# Side-chain substitutions at a nanobody interface with an SCP2 domain

The site considered here, on an SCP2 domain-containing protein from Pseudomonadota, poses a problem of mixed chemistry. Its helices and adjoining loop place aromatic and aliphatic side chains beside histidines and charged groups. A binder must cover the nonpolar surface while compensating any polar group that it removes from water.

Target sequence: MSDPLRLPVDAIRERLNADAEFTLTARYWNCDIRYRVGDDDYFMHIENGRVTGFVPGSQGYDPYDIHVGGALETWRPMLLEANPKPFYHDIFAATLHHGFELSGDLGAAYAYYYALRRIHAVFGLCVREAAQAA

Starting nanobody sequence: EVQLVESGGGLVQPGRSLTLSCAASGFIGSINITGWYRQAPGKQRELVAAIVFDETDYADSVKGRFTISRDNAKNSIYLQMNSLRPEDTALYYCAAKDIRYNLELYWGQGTQVTVSS

The two are predicted to dock like this:
């Protein structure tokens, strides 16, 4: 039985780059984001509204501007459930209650809040689609 | 110095309403990430209502009865509590994030709400 929560990085990158909401809200954003999903790290590189890199990372040494992370117990309800329990629907809401991590360049995280929310939504869409196809 | 001061708690009968207020000072700009928590005796603190930018969310136990709102011009956050029940008895805390430093959650001292006959 495979690990149920591995990010389909190629599908996510392709969908984000085709997504009008993301490309518009991130159009001035240049950023490296670390996503920690349980014990796995992923690094996303954004240049002017496009995801130009999204790859699994090495343990803890790749540079980043913003960190978004949490245990699988938090990520699973956020990504696998179409109608998650209260406060799991948004990465910022999850930091209020579920011990979810958001750190680094917080000014950028605040300024590009809608882009971050759209990335999270696309994570959920792609993860659920991958789970259905398995 | 960041400060949050709650007010509006008290003793009320079941079925009545209360409005809690939270006066914020020392925050930069608008407060966009904020919530009301409560802690009943012998229980863990729980988030009951939150504002995250332009969206709100509520714990299932208070949906339809409680409404969170804010007035950015006054740097104030409110919790309207309708149809109060004895199980809503708790110490209510306002909390908010200030974007300048590590998204740290700042807390008020709390205001007591007691719902009993």
């Amino acid at each position: 039985m495979s690990d149920p929560l591995r990010l389909p990085v190629d599908a996510i990158r392709e969908r984000l780059n085709a997504d009008a909401e993301f490309t518009l809200t991130a159009r001035y954003w240049n950023c490296d984001i670390r996503y920690r999903v349980g014990d796995d790290d992923y690094f996303m590189h954004i240049e002017n509204g496009r995801v130009t890199g999204f790859v699994p990372g090495s343990q803890g040494y790749d540079p980043y501007d913003i960190h978004v992370g949490g245990a699988l117990e938090t990520w699973r309800p956020m990504l696998l459930e179409a109608n998650p329990k209260p406060f799991y629907h948004d990465i910022f809401a999850a930091t209020l209650h579920h011990g979810f991590e958001l750190s680094g360049d917080l000014g950028a995280a605040y300024a590009y809040y809608y882009a971050l929310r759209r990335i999270h939504a696309v994570f959920g869409l792609c993860v659920r689609e991958a789970a259905q196809a398995a | 110095e960041v400060q949050l001061v709650e007010s509006g708690g008290g003793l009320v009968q079941p079925g009545r309403s209360l409005t809690l207020s939270c006066a914020a000072s020392g925050f930069i700009g608008s407060i966009n990430i904020t919530g009301w928590y409560r802690q009943a005796p012998g229980k863990q603190r729980e988030l009951v209502a939150a504002i995250v930018f332009d969206e709100t969310d509520y714990a299932d136990s208070v949906k339809g009865r409680f409404t969170i709102s804010r007035d950015n011009a006054k740097n104030s956050i409110y919790l309207q509590m309708n149809s109060l029940r004895p199980e809503d008895t708790a110490l209510y805390y306002c909390a908010a994030k200030d974007i300048r430093y590590n998204l740290e959650l700042y807390w008020g001292q709390g205001t007591q709400v007691t719902v009993s006959s």

All structures and binding effects described here are computed, and none has been measured. Numbering is sequential along each chain and follows no antibody scheme. Each mutant is made from, and compared with, the working design, meaning the best nanobody up to that point.

## D57S/N102L

In CDR2, binder D57 rests against target P86, F87 and H89, hydrogen-bonding to H89 and the F87 backbone. Binder N102, in CDR3, only grazes target L106. The predicted effect of D57S/N102L is a looser hold on the target, and the starting design is retained. No reliable pose emerges, although serine may be too short to reproduce the aspartate's bonds to the loop.

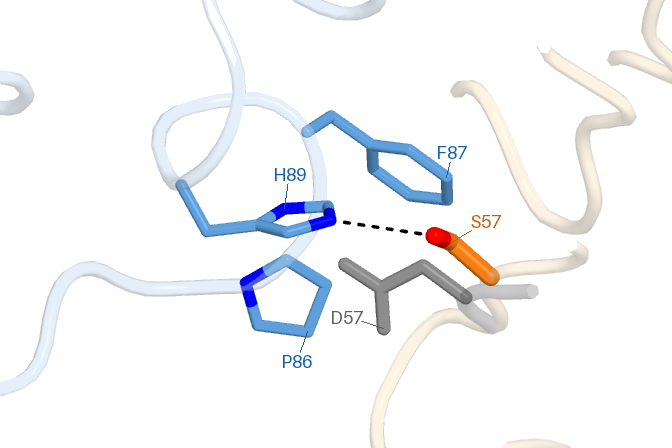
Binder D57S, with the old side chain in gray, the new one in orange, and target P86, F87 and H89 in blue. Throughout, dashed lines are the polar contacts of just the one model drawn; the text goes by what most predictions agree on, which may be fewer bonds.

## D54W/E55W

The CDR2 residues D54 and E55 each form a salt bridge with target R117. D54 also contacts and hydrogen-bonds to target Y114, while E55 lies near the like charge of target D90. With D54W/E55W, the modelled association seems to deteriorate, and the mutant is dropped. Its placement is uncertain, but bulky indoles would remove the charge pairing and might crowd the site.

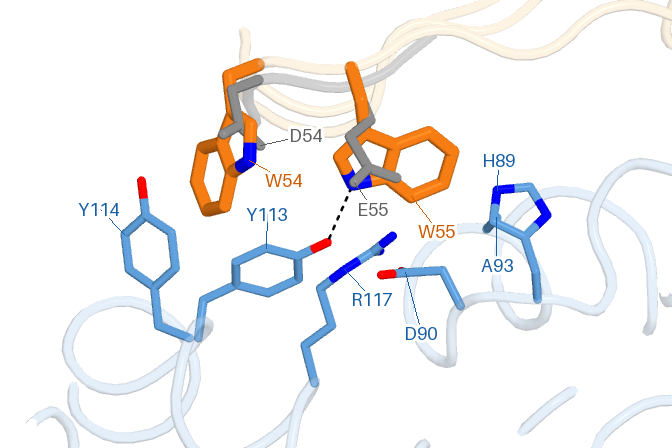
Binder D54W/E55W near target D90, Y113, Y114 and R117.

## K97N/Y101L

Both CDR3 positions make marginal contact, K97 with target T95 and L96, and Y101 with target L106. Should K97N/Y101L be made, recognition of the target is expected to deteriorate, so neither substitution is kept. The mutant cannot be positioned with confidence, and such faint original contacts do not explain the loss.

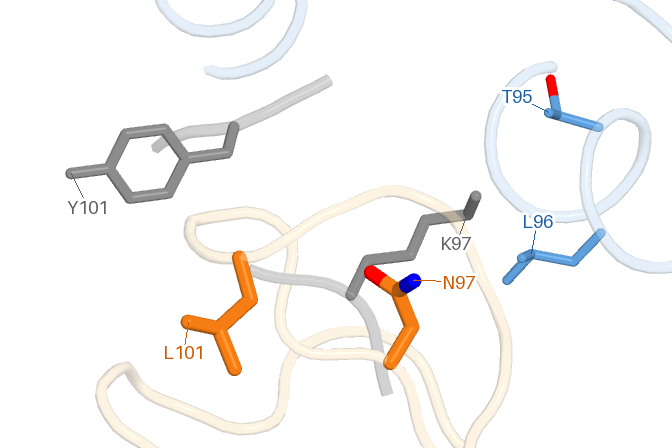
Binder K97N/Y101L with target T95 and L96.

## N32W/K97L

Binder N32, in CDR1, lies against target Y110, while binder K97 skims target T95 and L96. Calculations indicate that N32W/K97L disfavors complex formation, leaving the working design unchanged. Tryptophan may be too large for the space beside the tyrosine, but the geometry is unresolved and either substitution could be responsible.

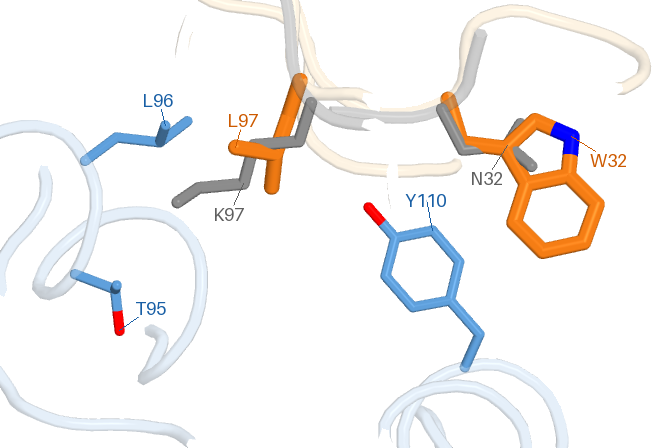
Binder N32W/K97L with target T95, L96 and Y110.

## F53M/D57E

Binder F53, in CDR2, sits among target F92, Y110 and Y113, and binder D57 bonds to the target loop at F87 and H89. Following F53M/D57E, the nanobody is predicted to bind more weakly, and the pair is discarded. Without a dependable structure, the loss of an aromatic ring and the lengthening of the acidic side chain are both plausible causes.

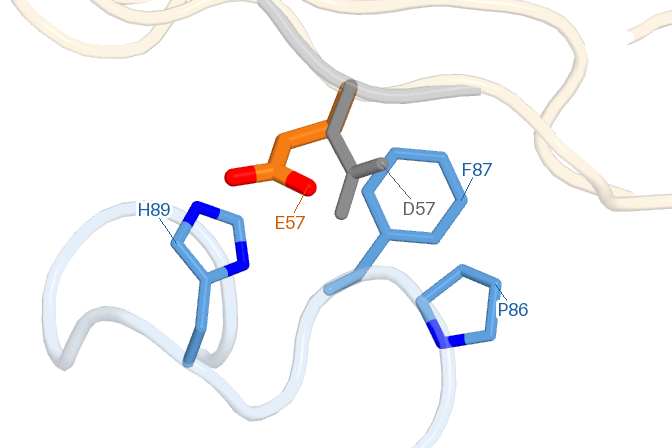
Binder D57E, with the mutant laid onto the earlier design's pose, beside target P86, F87 and H89.

## E55I/K97R

Binder E55 pairs with target R117 but lies close to target D90, and binder K97 scarcely reaches target T95 and L96. The computed effect of E55I/K97R is a tighter hold, and this mutant becomes the working design.

Binder I55 now contacts target H89 and R117, while R97 hydrogen-bonds to target T95 and leans on L96. Elsewhere, binder D54 loses its bond to target Y114, and binder I99 its contact with target L106. Relief of repulsion between carboxylates and the longer reach of arginine may each contribute, but their effects cannot be separated.

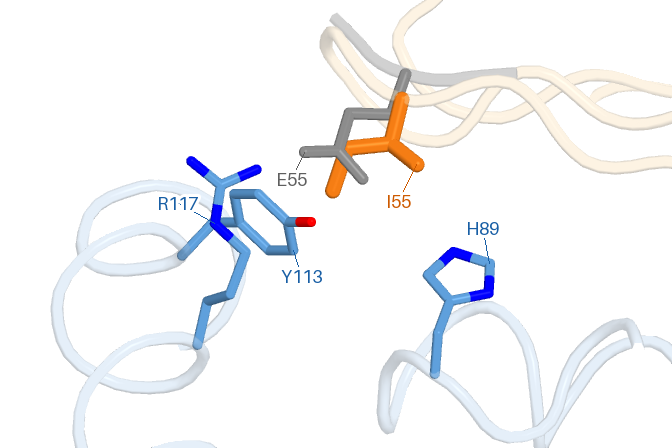
Binder E55I beside target H89, Y113 and R117.

## V52I/F53M

In the working design, CDR2 residue V52 touches target A93 and Y113, and its neighbor F53 touches target Y110 and Y113. With V52I/F53M, the predicted association deteriorates sharply, and the mutant is set aside. No trustworthy pose is available. Extra bulk at position 52 or the missing ring at 53 could spoil the fit against the target helices.

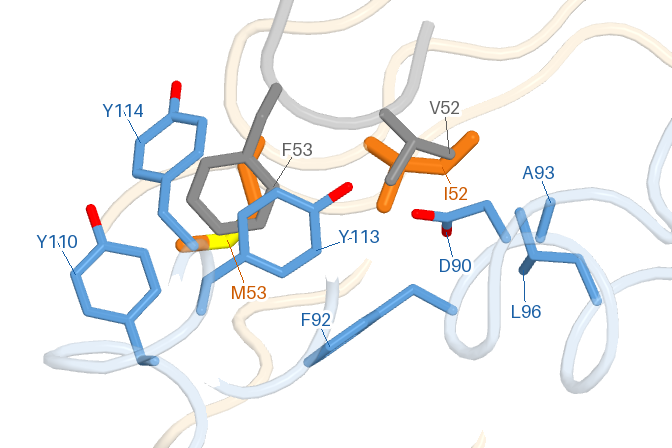
Binder V52I/F53M among target residues including F92, A93, Y110 and Y113.

## F53M/R97S

This mutant replaces binder F53, which meets target Y110 and Y113, and binder R97, which engages target T95 and L96. Should F53M/R97S be made, recognition is expected to deteriorate greatly, so the working design stands. The binding mode is again unclear, though serine probably cannot span the distance that arginine covers. F53M recurs in unfavorable mutants, which suggests a cost without isolating one.

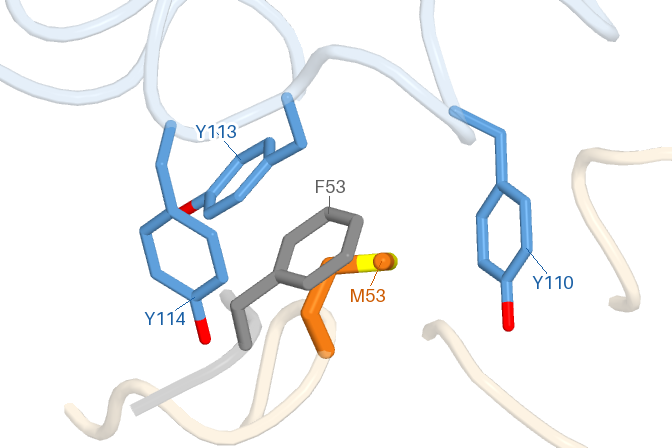
Binder F53M beside target Y110, Y113 and Y114.

## A50L

The methyl group of binder A50, in CDR2, contacts only target F87. Calculations indicate that A50L favors complex formation, and it joins E55I/K97R in the working design.

Leucine keeps the contact with target F87 and extends to A93 and L96. Binder V52 gains contact with target D90, and binder F53 with target Y114. In exchange, target L96 loses its contacts with binder I33 and L47 and its backbone hydrogen bond to binder Y37. The gain belongs to this single substitution and probably reflects better filling of a nonpolar space.

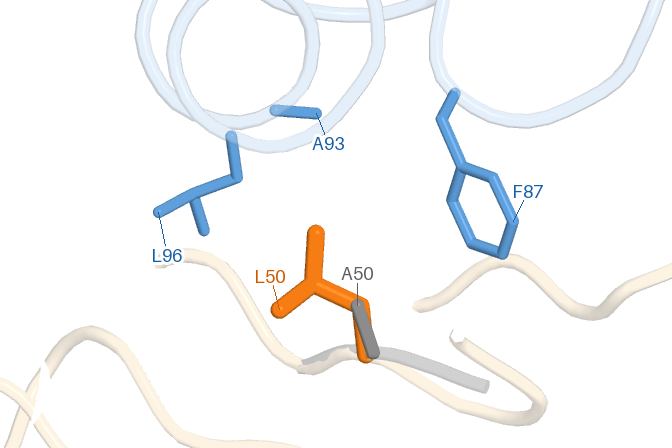
Binder A50L with target F87, A93 and L96.

## L50A/I99L

Binder L50 spans target F87, A93 and L96, while binder I99, in CDR3, rests on target Y110. Following L50A/I99L, the nanobody is predicted to bind more weakly, so L50 and I99 stay.

Alanine again reaches only target F87, and the surrounding contacts revert, including the bond from binder Y37. Binder L99 still meets target Y110. Undoing the favorable leucine at position 50 is the simplest explanation, although I99L may also matter.

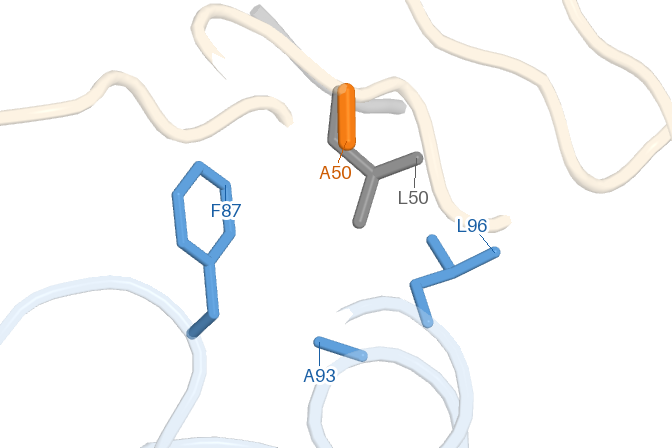
Binder L50A with target F87, A93 and L96.

## D57E/N102P

Binder D57 hydrogen-bonds to target H89 and the F87 backbone, whereas binder N102 merely brushes target L106. The modelled effect of D57E/N102P is a much looser hold, and neither substitution is adopted.

Glutamate keeps the backbone bond but loses the one to H89, and proline settles against L106. Binder D54 exchanges its salt bridge with target R117 for a hydrogen bond to Y114, while binder F53 loses contact with that tyrosine. The longer acid may displace CDR2, and proline may separately constrain CDR3.

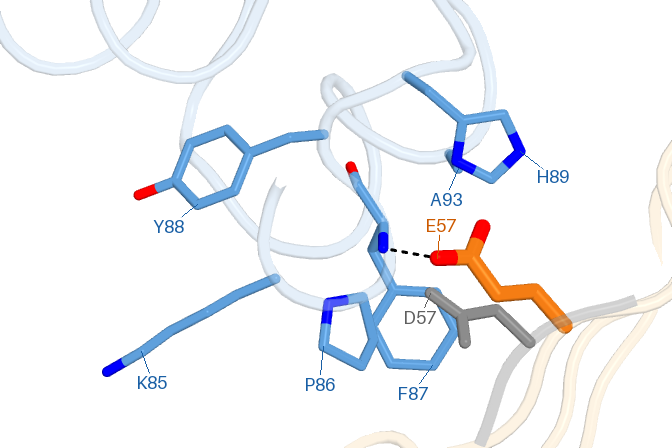
Binder D57E beside target residues including P86, F87, Y88 and H89.

## R97M/I99F

In the current model, binder R97 and I99 both lie against target Y110, and the arginine no longer bonds to target T95. With R97M/I99F, the computed association improves greatly, and both substitutions enter the working design.

Methionine contacts target F92 and L96, while phenylalanine stays on Y110. Binder N32 gains packing and a hydrogen bond with the same tyrosine, and binder D57 regains target P86. A flexible nonpolar chain plausibly suits the hydrophobic patch, and a ring may offer the tyrosine a broader surface. Neither substitution can be credited alone.

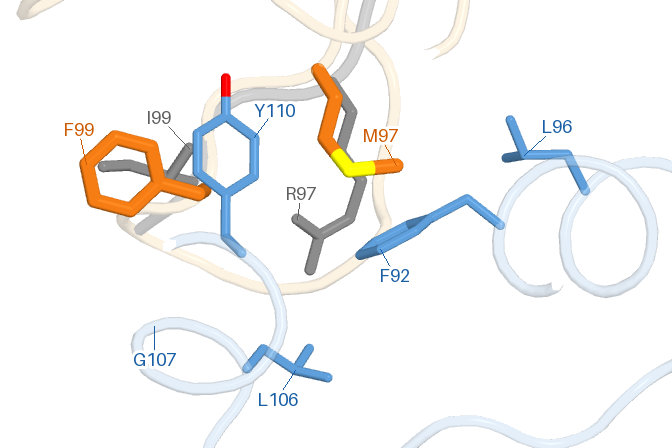
Binder R97M/I99F with target F92, L96, L106, G107 and Y110.

## D57N/L103F

Binder D57 engages target P86, F87 and H89, and binder L103, in CDR3, contacts target F92, L102 and L106. Should D57N/L103F be made, recognition is predicted to deteriorate severely, so the mutant is rejected.

Asparagine retains contact with target F87 but loses the hydrogen bonds to the loop. Phenylalanine reaches target T95 and L96 while leaving L106, and binder D54 again trades its salt bridge for a bond to target Y114. Since asparagine is close to aspartate in size, the carboxylate itself may be important, though the larger residue at 103 could also shift the interface.

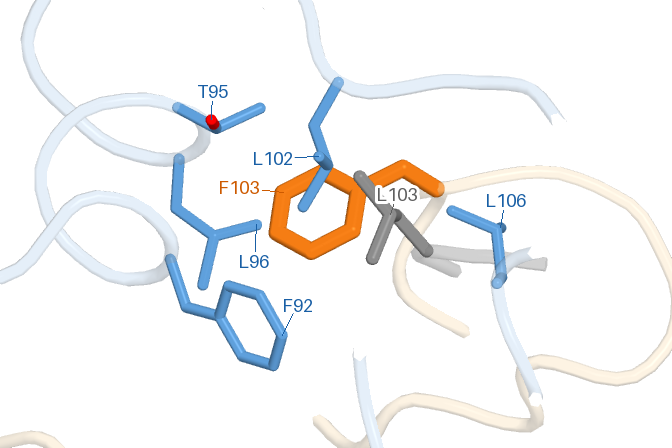
Binder L103F among target F92, T95, L96, L102 and L106.

## F53Q

The ring of binder F53 lies against target Y110, Y113 and Y114. Calculations indicate that F53Q strongly disfavors complex formation, and phenylalanine is retained.

Glutamine still touches target Y110 and Y113 and adds a hydrogen bond to the Y110 backbone, but loses Y114. Also lost are the hydrogen bond from binder N32, the salt bridge from binder D54, and the contact of binder L50 with target L96. This isolated substitution suggests that a new polar bond cannot replace aromatic packing in the tyrosine cluster.

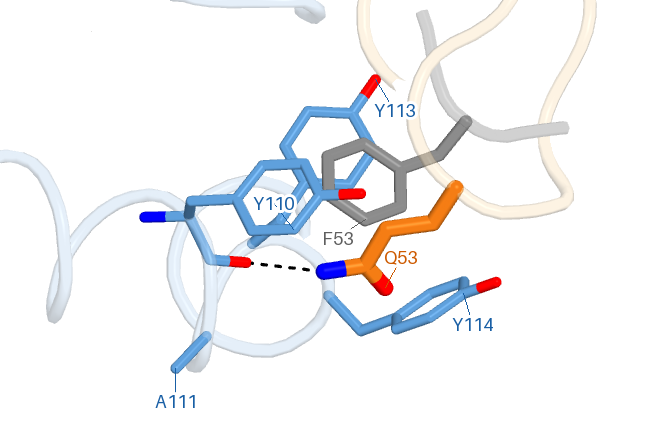
Binder F53Q beside target Y110, A111, Y113 and Y114.

## I33W/F53V

Binder I33, in CDR1, contacts target F92 and Y110, and binder F53 occupies the tyrosine cluster. Following I33W/F53V, the nanobody is expected to bind far more weakly, and the working design is kept.

Tryptophan hydrogen-bonds to target D90 and contacts F92, A93 and L96, while binder L50 loses its contacts with A93 and L96. Valine still touches the same tyrosines as phenylalanine. The indole may displace L50, and valine may cover the cluster less fully, but their shares of the loss are unknown.

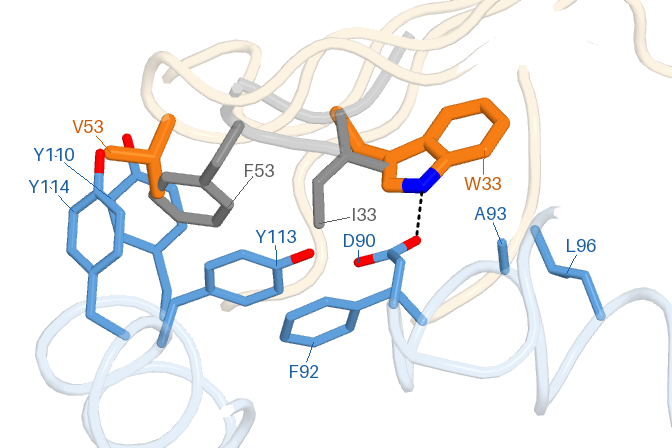
Binder I33W/F53V with target D90, F92, A93, L96, Y110, Y113 and Y114.

## The resulting design and the preferences of the site

The best design overall carries A50L/E55I/K97M/I99F. It is predicted to bind far better than the starting nanobody, and its interface is modelled with confidence.

Final sequence: EVQLVESGGGLVQPGRSLTLSCAASGFIGSINITGWYRQAPGKQRELVALIVFDITDYADSVKGRFTISRDNAKNSIYLQMNSLRPEDTALYYCAAMDFRYNLELYWGQGTQVTVSS

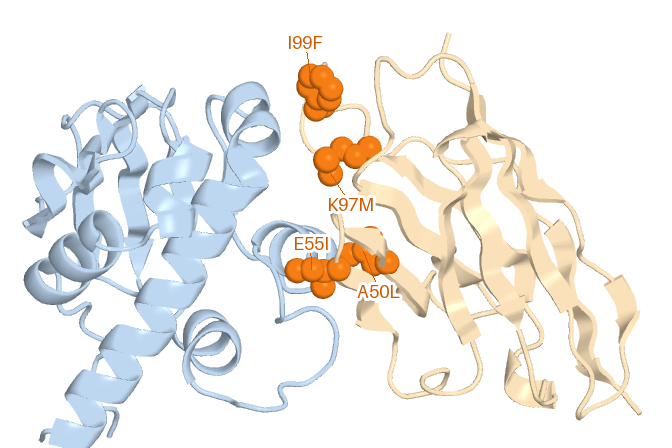
The final complex, with the target in pale blue, the binder in pale orange, and side chains that differ from the start as orange spheres.

The predictions favor a largely nonpolar interface carried by CDR2 and CDR3. The clearest evidence supports leucine at binder position 50, against target F87, A93 and L96, and phenylalanine at 53, against target Y110, Y113 and Y114. Binder M97 and F99 are favored as a pair, covering target F92, L96 and Y110. Binder I55, also introduced in a pair, avoids placing an acid near target D90.

Around this core, the favored design keeps specific polar contacts: binder D57 with target H89 and the F87 backbone, binder D54 with target R117, and binder N32 with target Y110. Every mutant that replaces D57 fares worse, although each carries a second substitution. With the same caveat, the predictions argue against tryptophan at binder positions 32, 33, 54 and 55, and against added bulk at 52 or 103. They favor nonpolar side chains sized to the available space, and disfavor giving up that packing for a new hydrogen bond.